# Side-chain preferences at an antibody interface with an Arthrobacter STAS/SEC14 domain

## The starting design and its footprint

The starting design is an antibody Fv that lies across a helical face, an adjoining loop and a strand of a STAS/SEC14 domain-containing protein from Arthrobacter. All structures and effects described here come from computation, and none has been measured in an experiment.

Target sequence: MAPDGHIVLVLPPGEVVTGTMAAAANDEVGRLAGIRKMPMLLVLTGVEAVTRSARTVFSSAQSLAAVAVLGMTPVDRVIANFLLGGTVQPCPTRYFSSEQEALGWLKRKSVA

Starting design: VH: QVQLQESGPGLVKPSQTLSLTCSFSGFSLLLSISSFGWIRQPSGKGLEWLAYIHWDGDKGYNPSLKSRLTISKDTSKNQVSLKITSVTAADTAVYFCARILFNSFDYWGQGTLVTVSS VL: DIQMTQSTSSLSASVGDRVTITCRASQRIDGQLAWYQQKPGKAVKLLIYYGDELQSGVPSRFSGSGSGTDYTLTISSLQQEDFATYFCQQGQSLPWTFGQGTKLEIK

Structure prediction before any mutation:
């Protein structure tokens, strides 16, 4: 694997992320990762909202080594707090407002 | 500036229901996607998480106080409430409310002492 | 349940000292660790979250480090206002749990 090998998942800006959309995204991530546990950058910048069902689906993903959640705005941060709060994450998961910091953290997780 | 204020009865008799209210200022609970929790600290002892509530109404409770806890919110009043039924002396503690930030607590109230005494 | 252990209940130090406080989890918590400061009559304050992220408004002399099960809070140059009790807390799994606390006292 290349040093910067990771999956990038971009959630649709301006839209509500539903459980159906989350399931489709998890299936595609599983296909891309295959049998490997891959690091992922999850971009939620500009997303309007995340449903409870989408949150549940994302929290059950099994094929990932680490997830960096990237947003830009205070609204993005609050949506991420909802997405990540109160549930057990299946892998190391952390929110960032800087892509550079997010990618640096993912690199440390993929080496460790 | 975010501020949280607990209010409670001070003194409660055993077997009664303890009711606590947390009032917020410095942000709007109605439009905020903020989450809140309750934590308690018996005198000279450690902190114990009790419950959380998310903006969409999702809730969680410490299983050690199983079935005795009810957390609720009133968004029109910027308030979160906790009830503890069938109290005993073991429920004597300072009770804190706090705002949740990524499974930690970024703003806390001053705490309110509740004594359970026969 | 994940047990959080702060092996030192009390620690004495002088203004200007470098102080470290440790916290150990009974199982891996993947950096889901927070540090709090508690003083009598004052609201509890969050210092560090994510194991190493400094909360807004907290002086830069505070820092967090660690991974897996072992975490530390460091105060690089102790100030008079830093004498307090410090708690760690894990956010990895419910129930969220706290360490027993470490009281930092003036020598």
């Amino acid at each position: 694997m290349a040093p910067d090998g990771h999956i990038v998942l971009v959630l649709p800006p301006g839209e509500v992320v539903t459980g159906t959309m989350a399931a489709a995204a998890n299936d595609e991530v599983g296909r891309l990762a295959g049998i490997r546990k891959m690091p992922m950058l999850l971009v939620l910048t500009g997303v309007e909202a995340v449903t409870r069902s989408a949150r549940t689906v994302f929290s059950s993903a099994q094929s990932l080594a680490a997830v960096a959640v990237l947003g830009m705005t205070p609204v993005d941060r609050v949506i991420a707090n909802f997405l990540l709060g109160g549930t057990v994450q299946p892998c190391p998961t952390r929110y960032f407002s800087s892509e550079q910091e997010a990618l640096g953290w993912l690199k440390r997780k993929s080496v460790a | 500036q975010v501020q949280l204020q607990e209010s409670g009865p001070g003194l409660v008799k055993p077997s009664q229901t303890l009711s606590l209210t947390c009032s917020f200022s410095g942000f709007s609970l109605l439009l905020s996607i903020s989450s809140f929790g309750w934590i308690r600290q018996p005198s000279g002892k450690g902190l114990e998480w009790l419950a959380y509530i998310h903006w969409d109404g999702d809730k969680g409770y410490n299983p050690s106080l199983k079935s005795r806890l009810t957390i609720s919110k009133d968004t029109s009043k910027n308030q979160v409430s906790l009830k503890i039924t069938s109290v005993t002396a073991a429920d004597t503690a300072v009770y804190f409310c706090a705002r949740i930030l990524f499974n930690s607590f970024d703003y806390w109230g001053q705490g309110t002492l509740v004594t359970v005494s026969s | 349940d994940i047990q959080m252990t702060q092996s030192t209940s009390s620690l004495s130090a002088s203004v200007g000292d470098r102080v470290t406080i440790t916290c150990r989890a009974s199982q891996r918590i993947d950096g889901q660790l927070a540090w709090y400061q508690q003083k009598p009559g004052k609201a509890v304050k969050l210092l560090i979250y994510y194991g190493d992220e400094l909360q807004s408004g907290v002086p830069s002399r505070f820092s967090g480090s660690g991974s897996g099960t072992d975490y530390t809070l460091t105060i690089s140059s102790l100030q008079q206002e830093d004498f307090a009790t410090y708690f760690c807390q894990q956010g990895q799994s419910l129930p969220w749990t706290f360490g027993q606390g470490t009281k930092l006292e003036i020598k």

Numbering is sequential along each chain. Antibody residues carry the prefix VH or VL, and unprefixed residues belong to the target.

VH covers the helical face, with CDR-H1 at Val78, CDR-H2 at Arg52, Arg55 and Phe82, and CDR-H3 around Asn81. Both chains meet the loop at Gly86. VL also follows the strand from Thr93 to Tyr95, where VL Asp52 and VL Glu53 form salt bridges with Arg94. Each candidate is made from, and compared with, the parent sequence, meaning the best design up to that point.

## The central helix and the Gly86 loop

The first candidate carries VH p.Asp56Gln + p.Phe102Gln. In the parent sequence, VH Asp56 engages Arg52 through a salt bridge and a backbone hydrogen bond, and rests against Phe82. VH Phe102 sits among Arg77, Ala80, Asn81, Leu84 and Tyr95, with its backbone hydrogen-bonded to Asn81. Predicted affinity decreases sharply, and neither glutamine can be placed reliably. Losing a charge and a well-packed ring together is probably costly, although this candidate cannot apportion the effect.

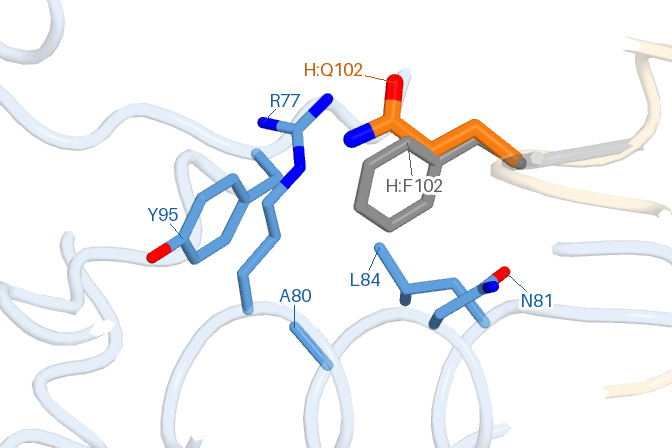
VH p.Phe102Gln laid onto the parent pose, with the old side chain in gray, the new one in orange, and target Arg77, Ala80, Asn81, Leu84 and Tyr95 in blue. Dashes in these pictures mark polar contacts in a single prediction; a bond that most other predictions lack is treated as absent in the text.

VH p.Ile33Leu moves the branch point of a CDR-H1 side chain that leans on Val78. The modelled interface improves, and this candidate becomes the parent sequence. The leucine has no consistent contact with the target in this model, so the contacts do not explain the gain.

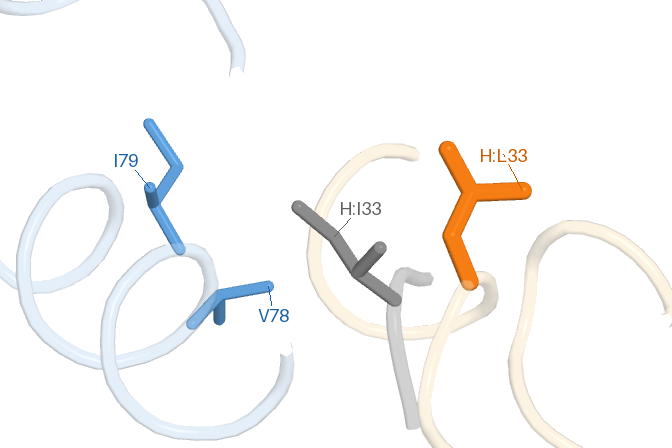
VH p.Ile33Leu beside target Val78 and Ile79.

In CDR-L3, VL p.Trp96Leu replaces a tryptophan that only grazes Gly86. The candidate scores far below the parent sequence and yields no dependable placement for the leucine. So faint a contact hardly accounts for the loss. One possibility is that the indole supports the junction of VH and VL, as residues at this position often do.

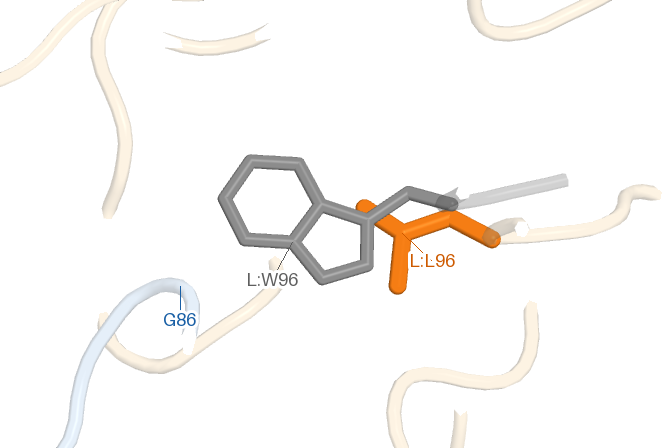
VL p.Trp96Leu beside target Gly86.

VH p.Ser35Ile enlarges a small polar CDR-H1 residue that has no stable contact with the target. Predicted affinity increases, and the mutation is carried forward. The isoleucine reaches Asn81 and Gly85, which suggests that it fills space the serine leaves empty. Elsewhere, VH Asp56 gains a salt bridge with Arg55 and VH Leu101 settles against Arg77, while VH His54 gives up its hydrogen bond to Arg55.

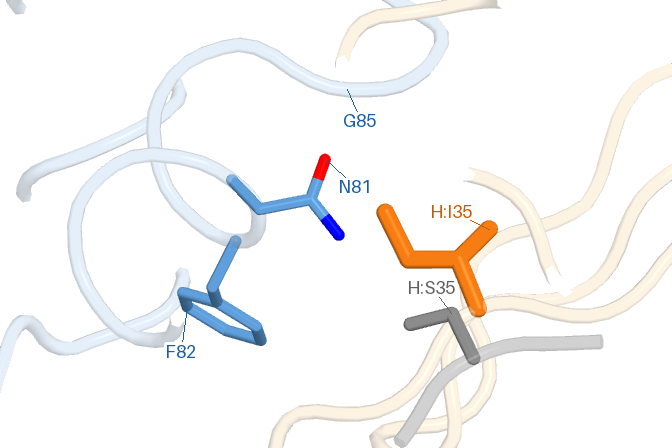
VH p.Ser35Ile with target Asn81, Phe82 and Gly85.

VH p.Phe102Met puts a flexible hydrophobic chain in place of the ring lying among Arg77, Ala80, Asn81, Leu84 and Tyr95. The modelled interface deteriorates severely. Methionine keeps the backbone hydrogen bond and still touches Ala80, Asn81 and Tyr95, but it misses Arg77 and Leu84, and VH His54 loses its packing against Gly85. The site appears to need the breadth and rigidity of a ring as well as hydrophobicity.

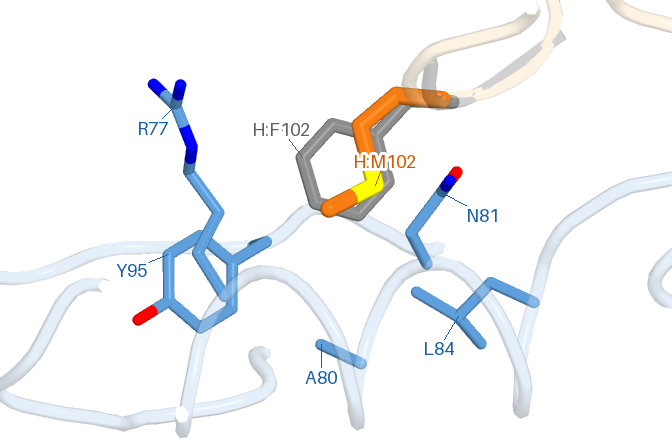
VH p.Phe102Met among target Arg77, Ala80, Asn81, Leu84 and Tyr95.

## Around the helical arginines

The framework mutation VL p.Tyr49Arg replaces a tyrosine that hydrogen-bonds to Arg77. This candidate scores below the parent sequence. The new arginine finds no lasting partner, plausibly because it brings positive charge toward a side chain that is already positive. VH Leu101 gains contact with Asn81, but other VH contacts lapse, including the salt bridge from VH Asp56 to Arg55.

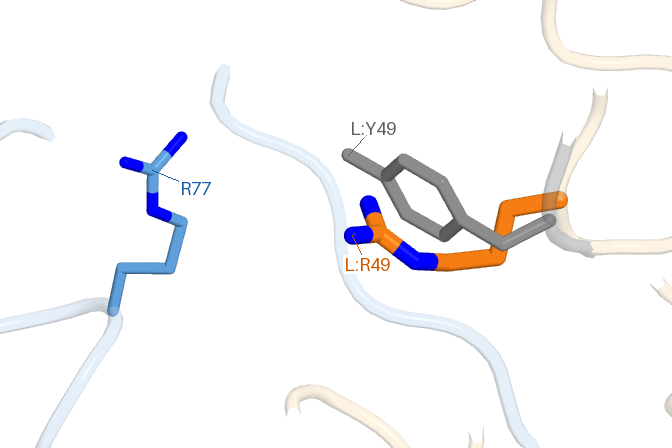
VL p.Tyr49Arg near target Arg77.

VH p.Leu101Asp introduces a negative charge where a CDR-H3 leucine lies against the same Arg77. Predicted affinity decreases. The aspartate does form a salt bridge with Arg77, but packing is lost between VH His54 and Gly85 and between VH Asp58 and Arg52. The ion pair may not repay the cost of stripping water from a carboxylate and giving up nonpolar contact.

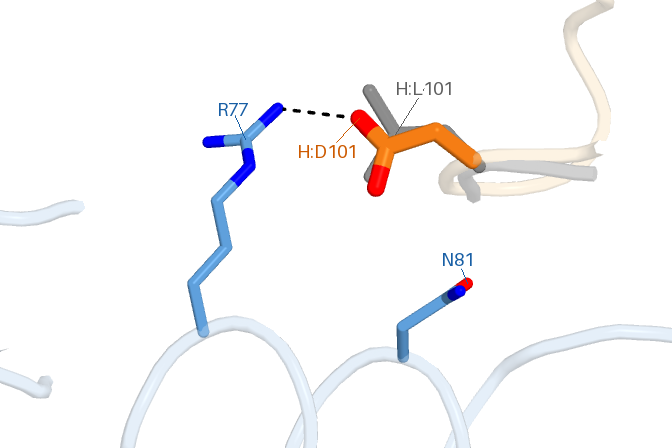
VH p.Leu101Asp with target Arg77 and Asn81.

In CDR-H2, VH p.Asp56Leu removes an aspartate that now pairs with Arg55, touches Arg52 and Phe82, and hydrogen-bonds to Arg52 through its backbone. The modelled interface deteriorates. Leucine preserves everything except the salt bridge, which points to the charge as the useful feature of this side chain.

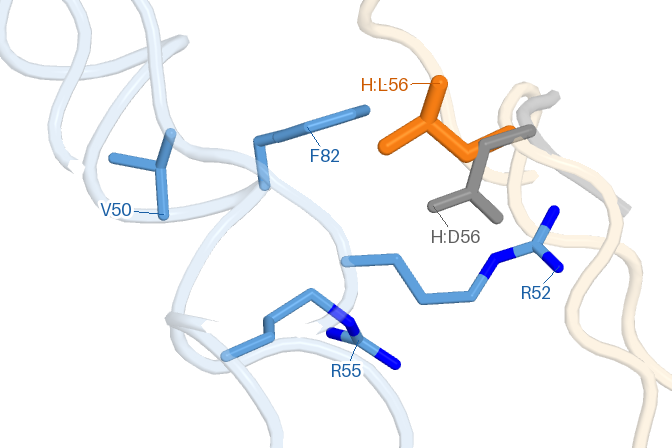
VH p.Asp56Leu with target Val50, Arg52, Arg55 and Phe82.

VH p.Asp56Asn exchanges that same aspartate, set among Arg52, Arg55 and Phe82, for a neutral amide of similar shape. The candidate scores below the parent sequence. Asparagine retains only the contact with Phe82, and VH His54 no longer packs against Gly85. Shape alone seems insufficient beside these arginines.

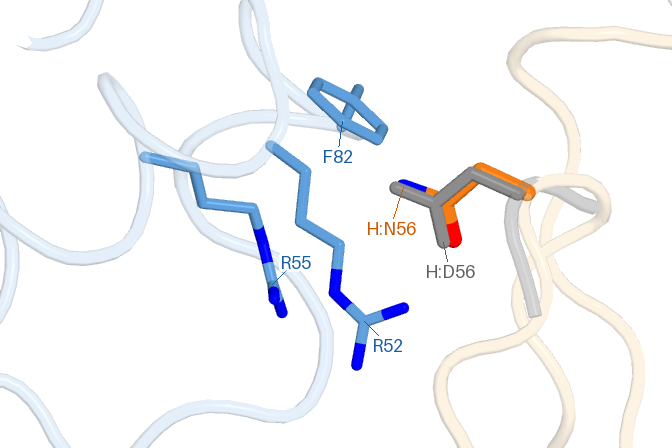
VH p.Asp56Asn with target Arg52, Arg55 and Phe82.

With VH p.Phe102Leu, a branched aliphatic group replaces the ring that spans Arg77, Ala80, Asn81, Leu84 and Tyr95. A large decrease in predicted affinity follows, and the position of the leucine is too uncertain for contacts to be assigned. Together with the glutamine and methionine candidates, this suggests that a smaller, nonaromatic side chain cannot adequately bridge the helix and the strand.

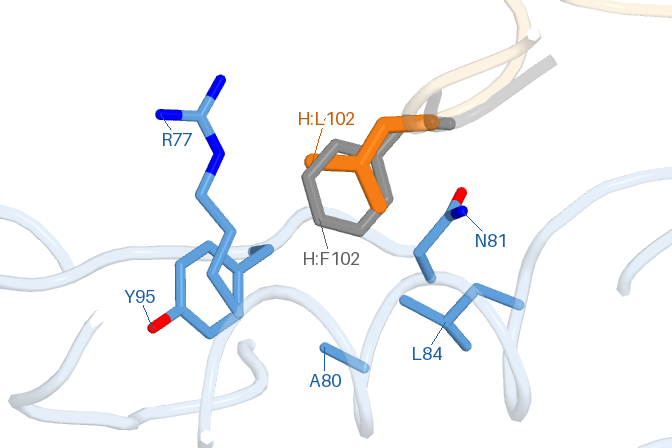
VH p.Phe102Leu with target Arg77, Ala80, Asn81, Leu84 and Tyr95.

## The Phe82 surface and the neighbouring loop

The next candidate combines VH p.Leu33Tyr + VL p.Leu94Gly. In the current parent sequence, VH Leu33 rests on Val78 and Phe82, while VL Leu94 just brushes Gly86. The modelled interface improves, and both mutations enter the parent sequence. The tyrosine covers Val78, Ile79 and Phe82 and hydrogen-bonds to the backbone of Val50. The glycine forms a main-chain hydrogen bond with the backbone of Thr87, a residue that VH Trp49, VH Tyr52 and VL Trp96 now also touch. Removing the VL side chain may let the target loop nestle closer, but this candidate alone cannot divide the credit.

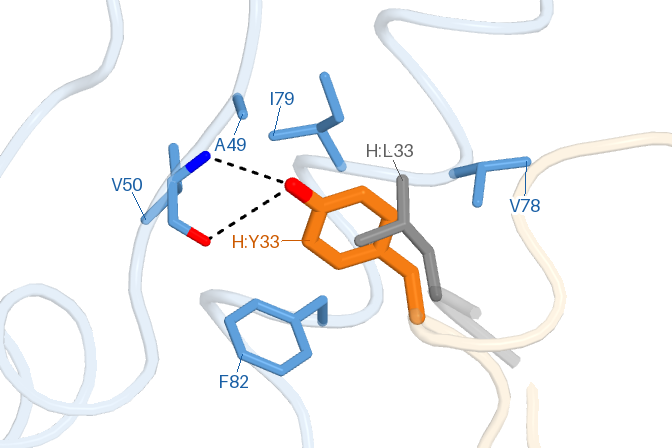
VH p.Leu33Tyr with target Ala49, Val50, Val78, Ile79 and Phe82.

VH p.His54Gly + VL p.Gly94Leu alters two residues that bond to the backbone of that loop. VH His54 hydrogen-bonds to Gly85 while lying against Arg55 and Phe82, and VL Gly94 bonds to Thr87. The candidate scores far below the parent sequence. VH Gly54 has no persistent contact, and the restored VL leucine only skims Gly86 and Val88. VH Trp49 and VH Tyr52 part from Thr87, and VH Ile35 from Asn81, so the loop is probably loosened from both sides.

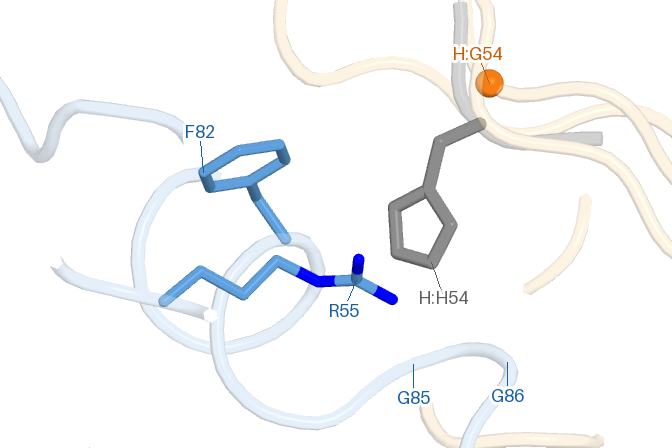
VH p.His54Gly in the double mutant, with target Arg55, Phe82, Gly85 and Gly86.

On its own, VH p.His54Gly removes the imidazole from Arg55, Phe82 and Gly85 while leaving VL Gly94 in place. Predicted affinity decreases, though less steeply than with the pair. VH Gly54 again lacks a stable contact, VH Asp56 loses its salt bridge, and both VH Asp56 and VH Asp58 lose packing against Arg52. The histidine may therefore help position its acidic neighbours. The milder loss also implies that glycine is preferable to leucine at VL position 94, at least in this background.

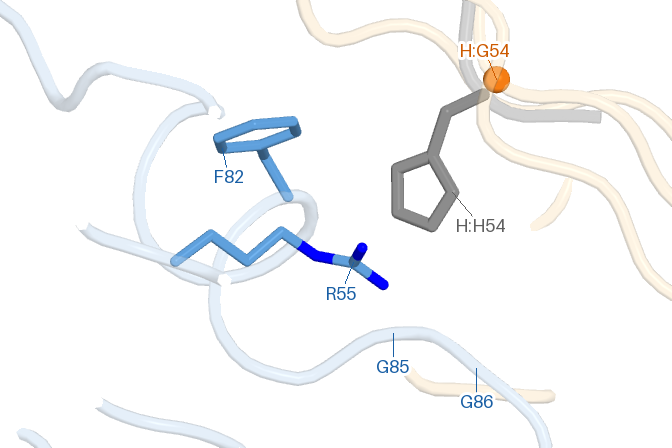
VH p.His54Gly alone, with target Arg55, Phe82, Gly85 and Gly86.

VH p.Asp56Asn recurs in the updated parent sequence, where the aspartate still contacts Arg52 and Phe82 and pairs with Arg55. Once again the modelled interface deteriorates. The asparagine makes only marginal contact with Arg52, and across the interface VL Arg28 comes close to the like-charged Lys109. A loss in both backgrounds strengthens the inference that VH position 56 needs its negative charge.

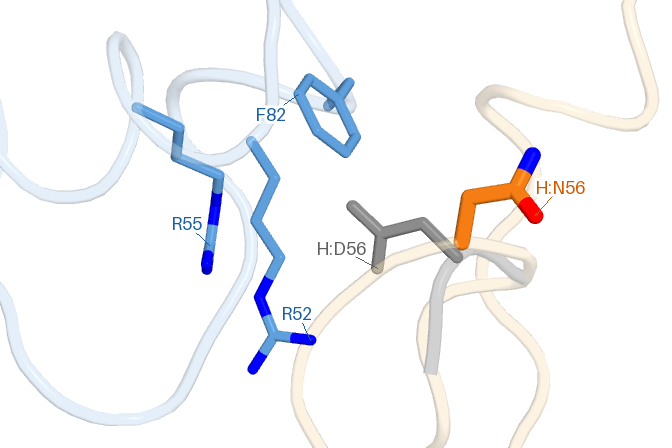
VH p.Asp56Asn beside target Arg52, Arg55 and Phe82.

VH p.Tyr33Met replaces the tyrosine that covers Val78, Ile79 and Phe82 and bonds to the Val50 backbone. Predicted affinity is essentially unchanged, and the parent sequence keeps tyrosine. Methionine lies against Ala49, Ile79 and Phe82. Its neighbours rearrange, with VH Ile35 trading Asn81 for Phe82, VH Tyr52 and VH His54 gaining hydrogen bonds to the target backbone, and some packing around Thr87 disappearing. The bond to Val50 thus appears dispensable when a long hydrophobic side chain covers the patch.

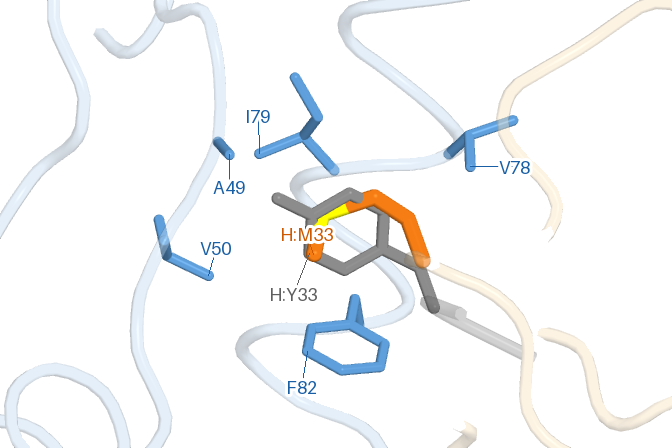
VH p.Tyr33Met with target Ala49, Val50, Val78, Ile79 and Phe82.

VH p.Ile35Asn places a polar amide where isoleucine meets Asn81 and Gly85. The modelled interface deteriorates markedly. Asparagine scarcely reaches either residue. Although the backbone of VH Phe102 gains a hydrogen bond to Gly86, VH Tyr33 loses Ile79, VH Trp49 loses Thr87, and VH Asp58 loses its packing against Arg52. As the earlier comparison with serine suggests, this position seems to call for nonpolar bulk.

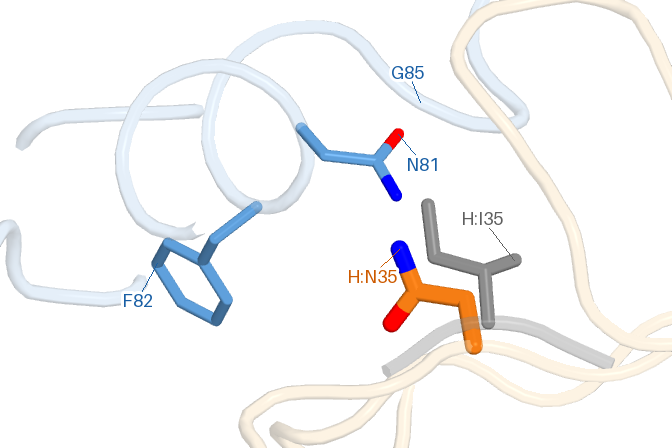
VH p.Ile35Asn with target Asn81, Phe82 and Gly85.

## The flanks at CDR-L2 and CDR-H2

VL p.Tyr50Asn shortens a residue that lies along Arg94, bonds to it through its own backbone, and hydrogen-bonds to the backbone of Tyr95. The candidate scores below the parent sequence. Asparagine maintains the interactions with Arg94 but loses the bond to Tyr95, presumably for lack of reach. VH Tyr52 gains a hydrogen bond to Gly86, yet it loses its packing against Thr87, as do VH Trp49 and VL Trp96.

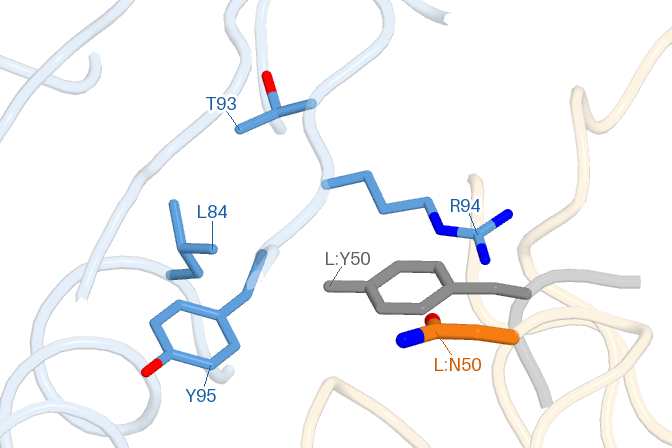
VL p.Tyr50Asn with target Leu84, Thr93, Arg94 and Tyr95.

VH p.Asp56Asn + p.Asp58Thr neutralizes both CDR-H2 aspartates. VH Asp56 touches Arg52 and Phe82 and pairs with Arg55, while VH Asp58 lies against both arginines and forms salt bridges with them. Predicted affinity decreases greatly. The asparagine keeps the backbone bond to Arg52 and the contact with Phe82, the threonine hardly meets Arg52, and neither forms a salt bridge. Because the loss exceeds that from VH p.Asp56Asn alone, VH Asp58 probably makes a contribution of its own.

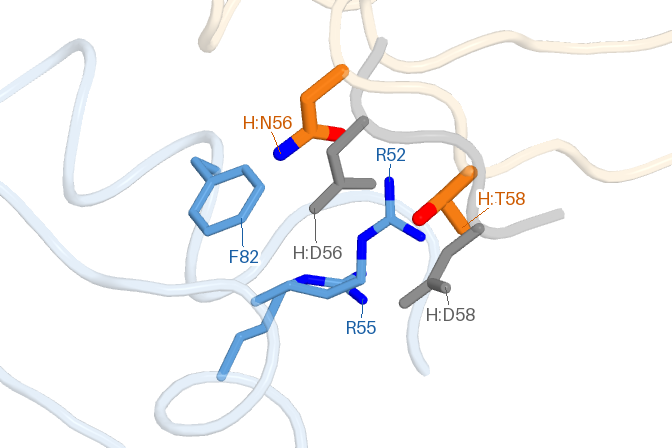
VH p.Asp56Asn + p.Asp58Thr with target Arg52, Arg55 and Phe82.

## The interface as a whole

The best design in the series differs from the start by VH p.Ile33Tyr + VH p.Ser35Ile + VL p.Leu94Gly. It scores far above the starting design, and its interface is predicted with moderate confidence.

Final design: VH: QVQLQESGPGLVKPSQTLSLTCSFSGFSLLLSYSIFGWIRQPSGKGLEWLAYIHWDGDKGYNPSLKSRLTISKDTSKNQVSLKITSVTAADTAVYFCARILFNSFDYWGQGTLVTVSS VL: DIQMTQSTSSLSASVGDRVTITCRASQRIDGQLAWYQQKPGKAVKLLIYYGDELQSGVPSRFSGSGSGTDYTLTISSLQQEDFATYFCQQGQSGPWTFGQGTKLEIK

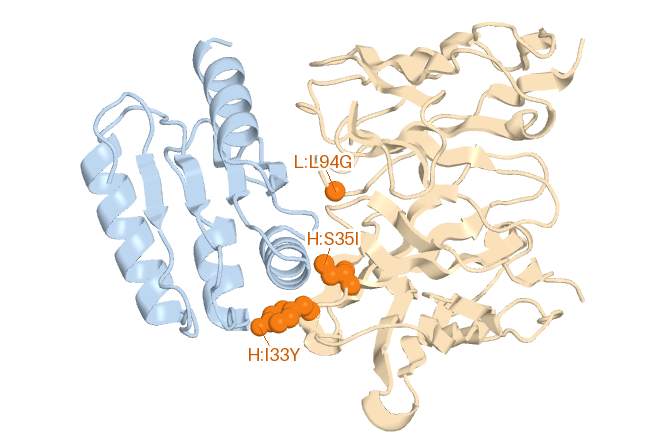
The final complex, with the target in pale blue, the antibody in pale orange, and the side chains that differ from the start as orange spheres.

The predictions favor a hydrophobic centre built on phenylalanine at VH position 102, between the central helix and Tyr95, and on a bulky nonpolar residue such as isoleucine at VH position 35, against Asn81 and Gly85. At VH position 33, tyrosine and methionine serve about equally well over Ile79 and Phe82. Along the loop from Gly85 to Thr87, the preferred residues are VH His54, VL Trp96 and VL Gly94, whose lack of a side chain appears to allow close backbone pairing.

On the flanks, the predictions favor aspartates at VH positions 56 and 58 facing Arg52 and Arg55, and tyrosines at VL positions 49 and 50 that hydrogen-bond to Arg77 and the Tyr95 backbone. They disfavor replacing these aromatic residues with smaller ones, making VH position 35 polar, and neutralizing the acidic pair. They also disfavor the new charges tested beside Arg77, where VL Tyr49 scores above arginine and VH Leu101 scores above aspartate, even though that aspartate forms a salt bridge.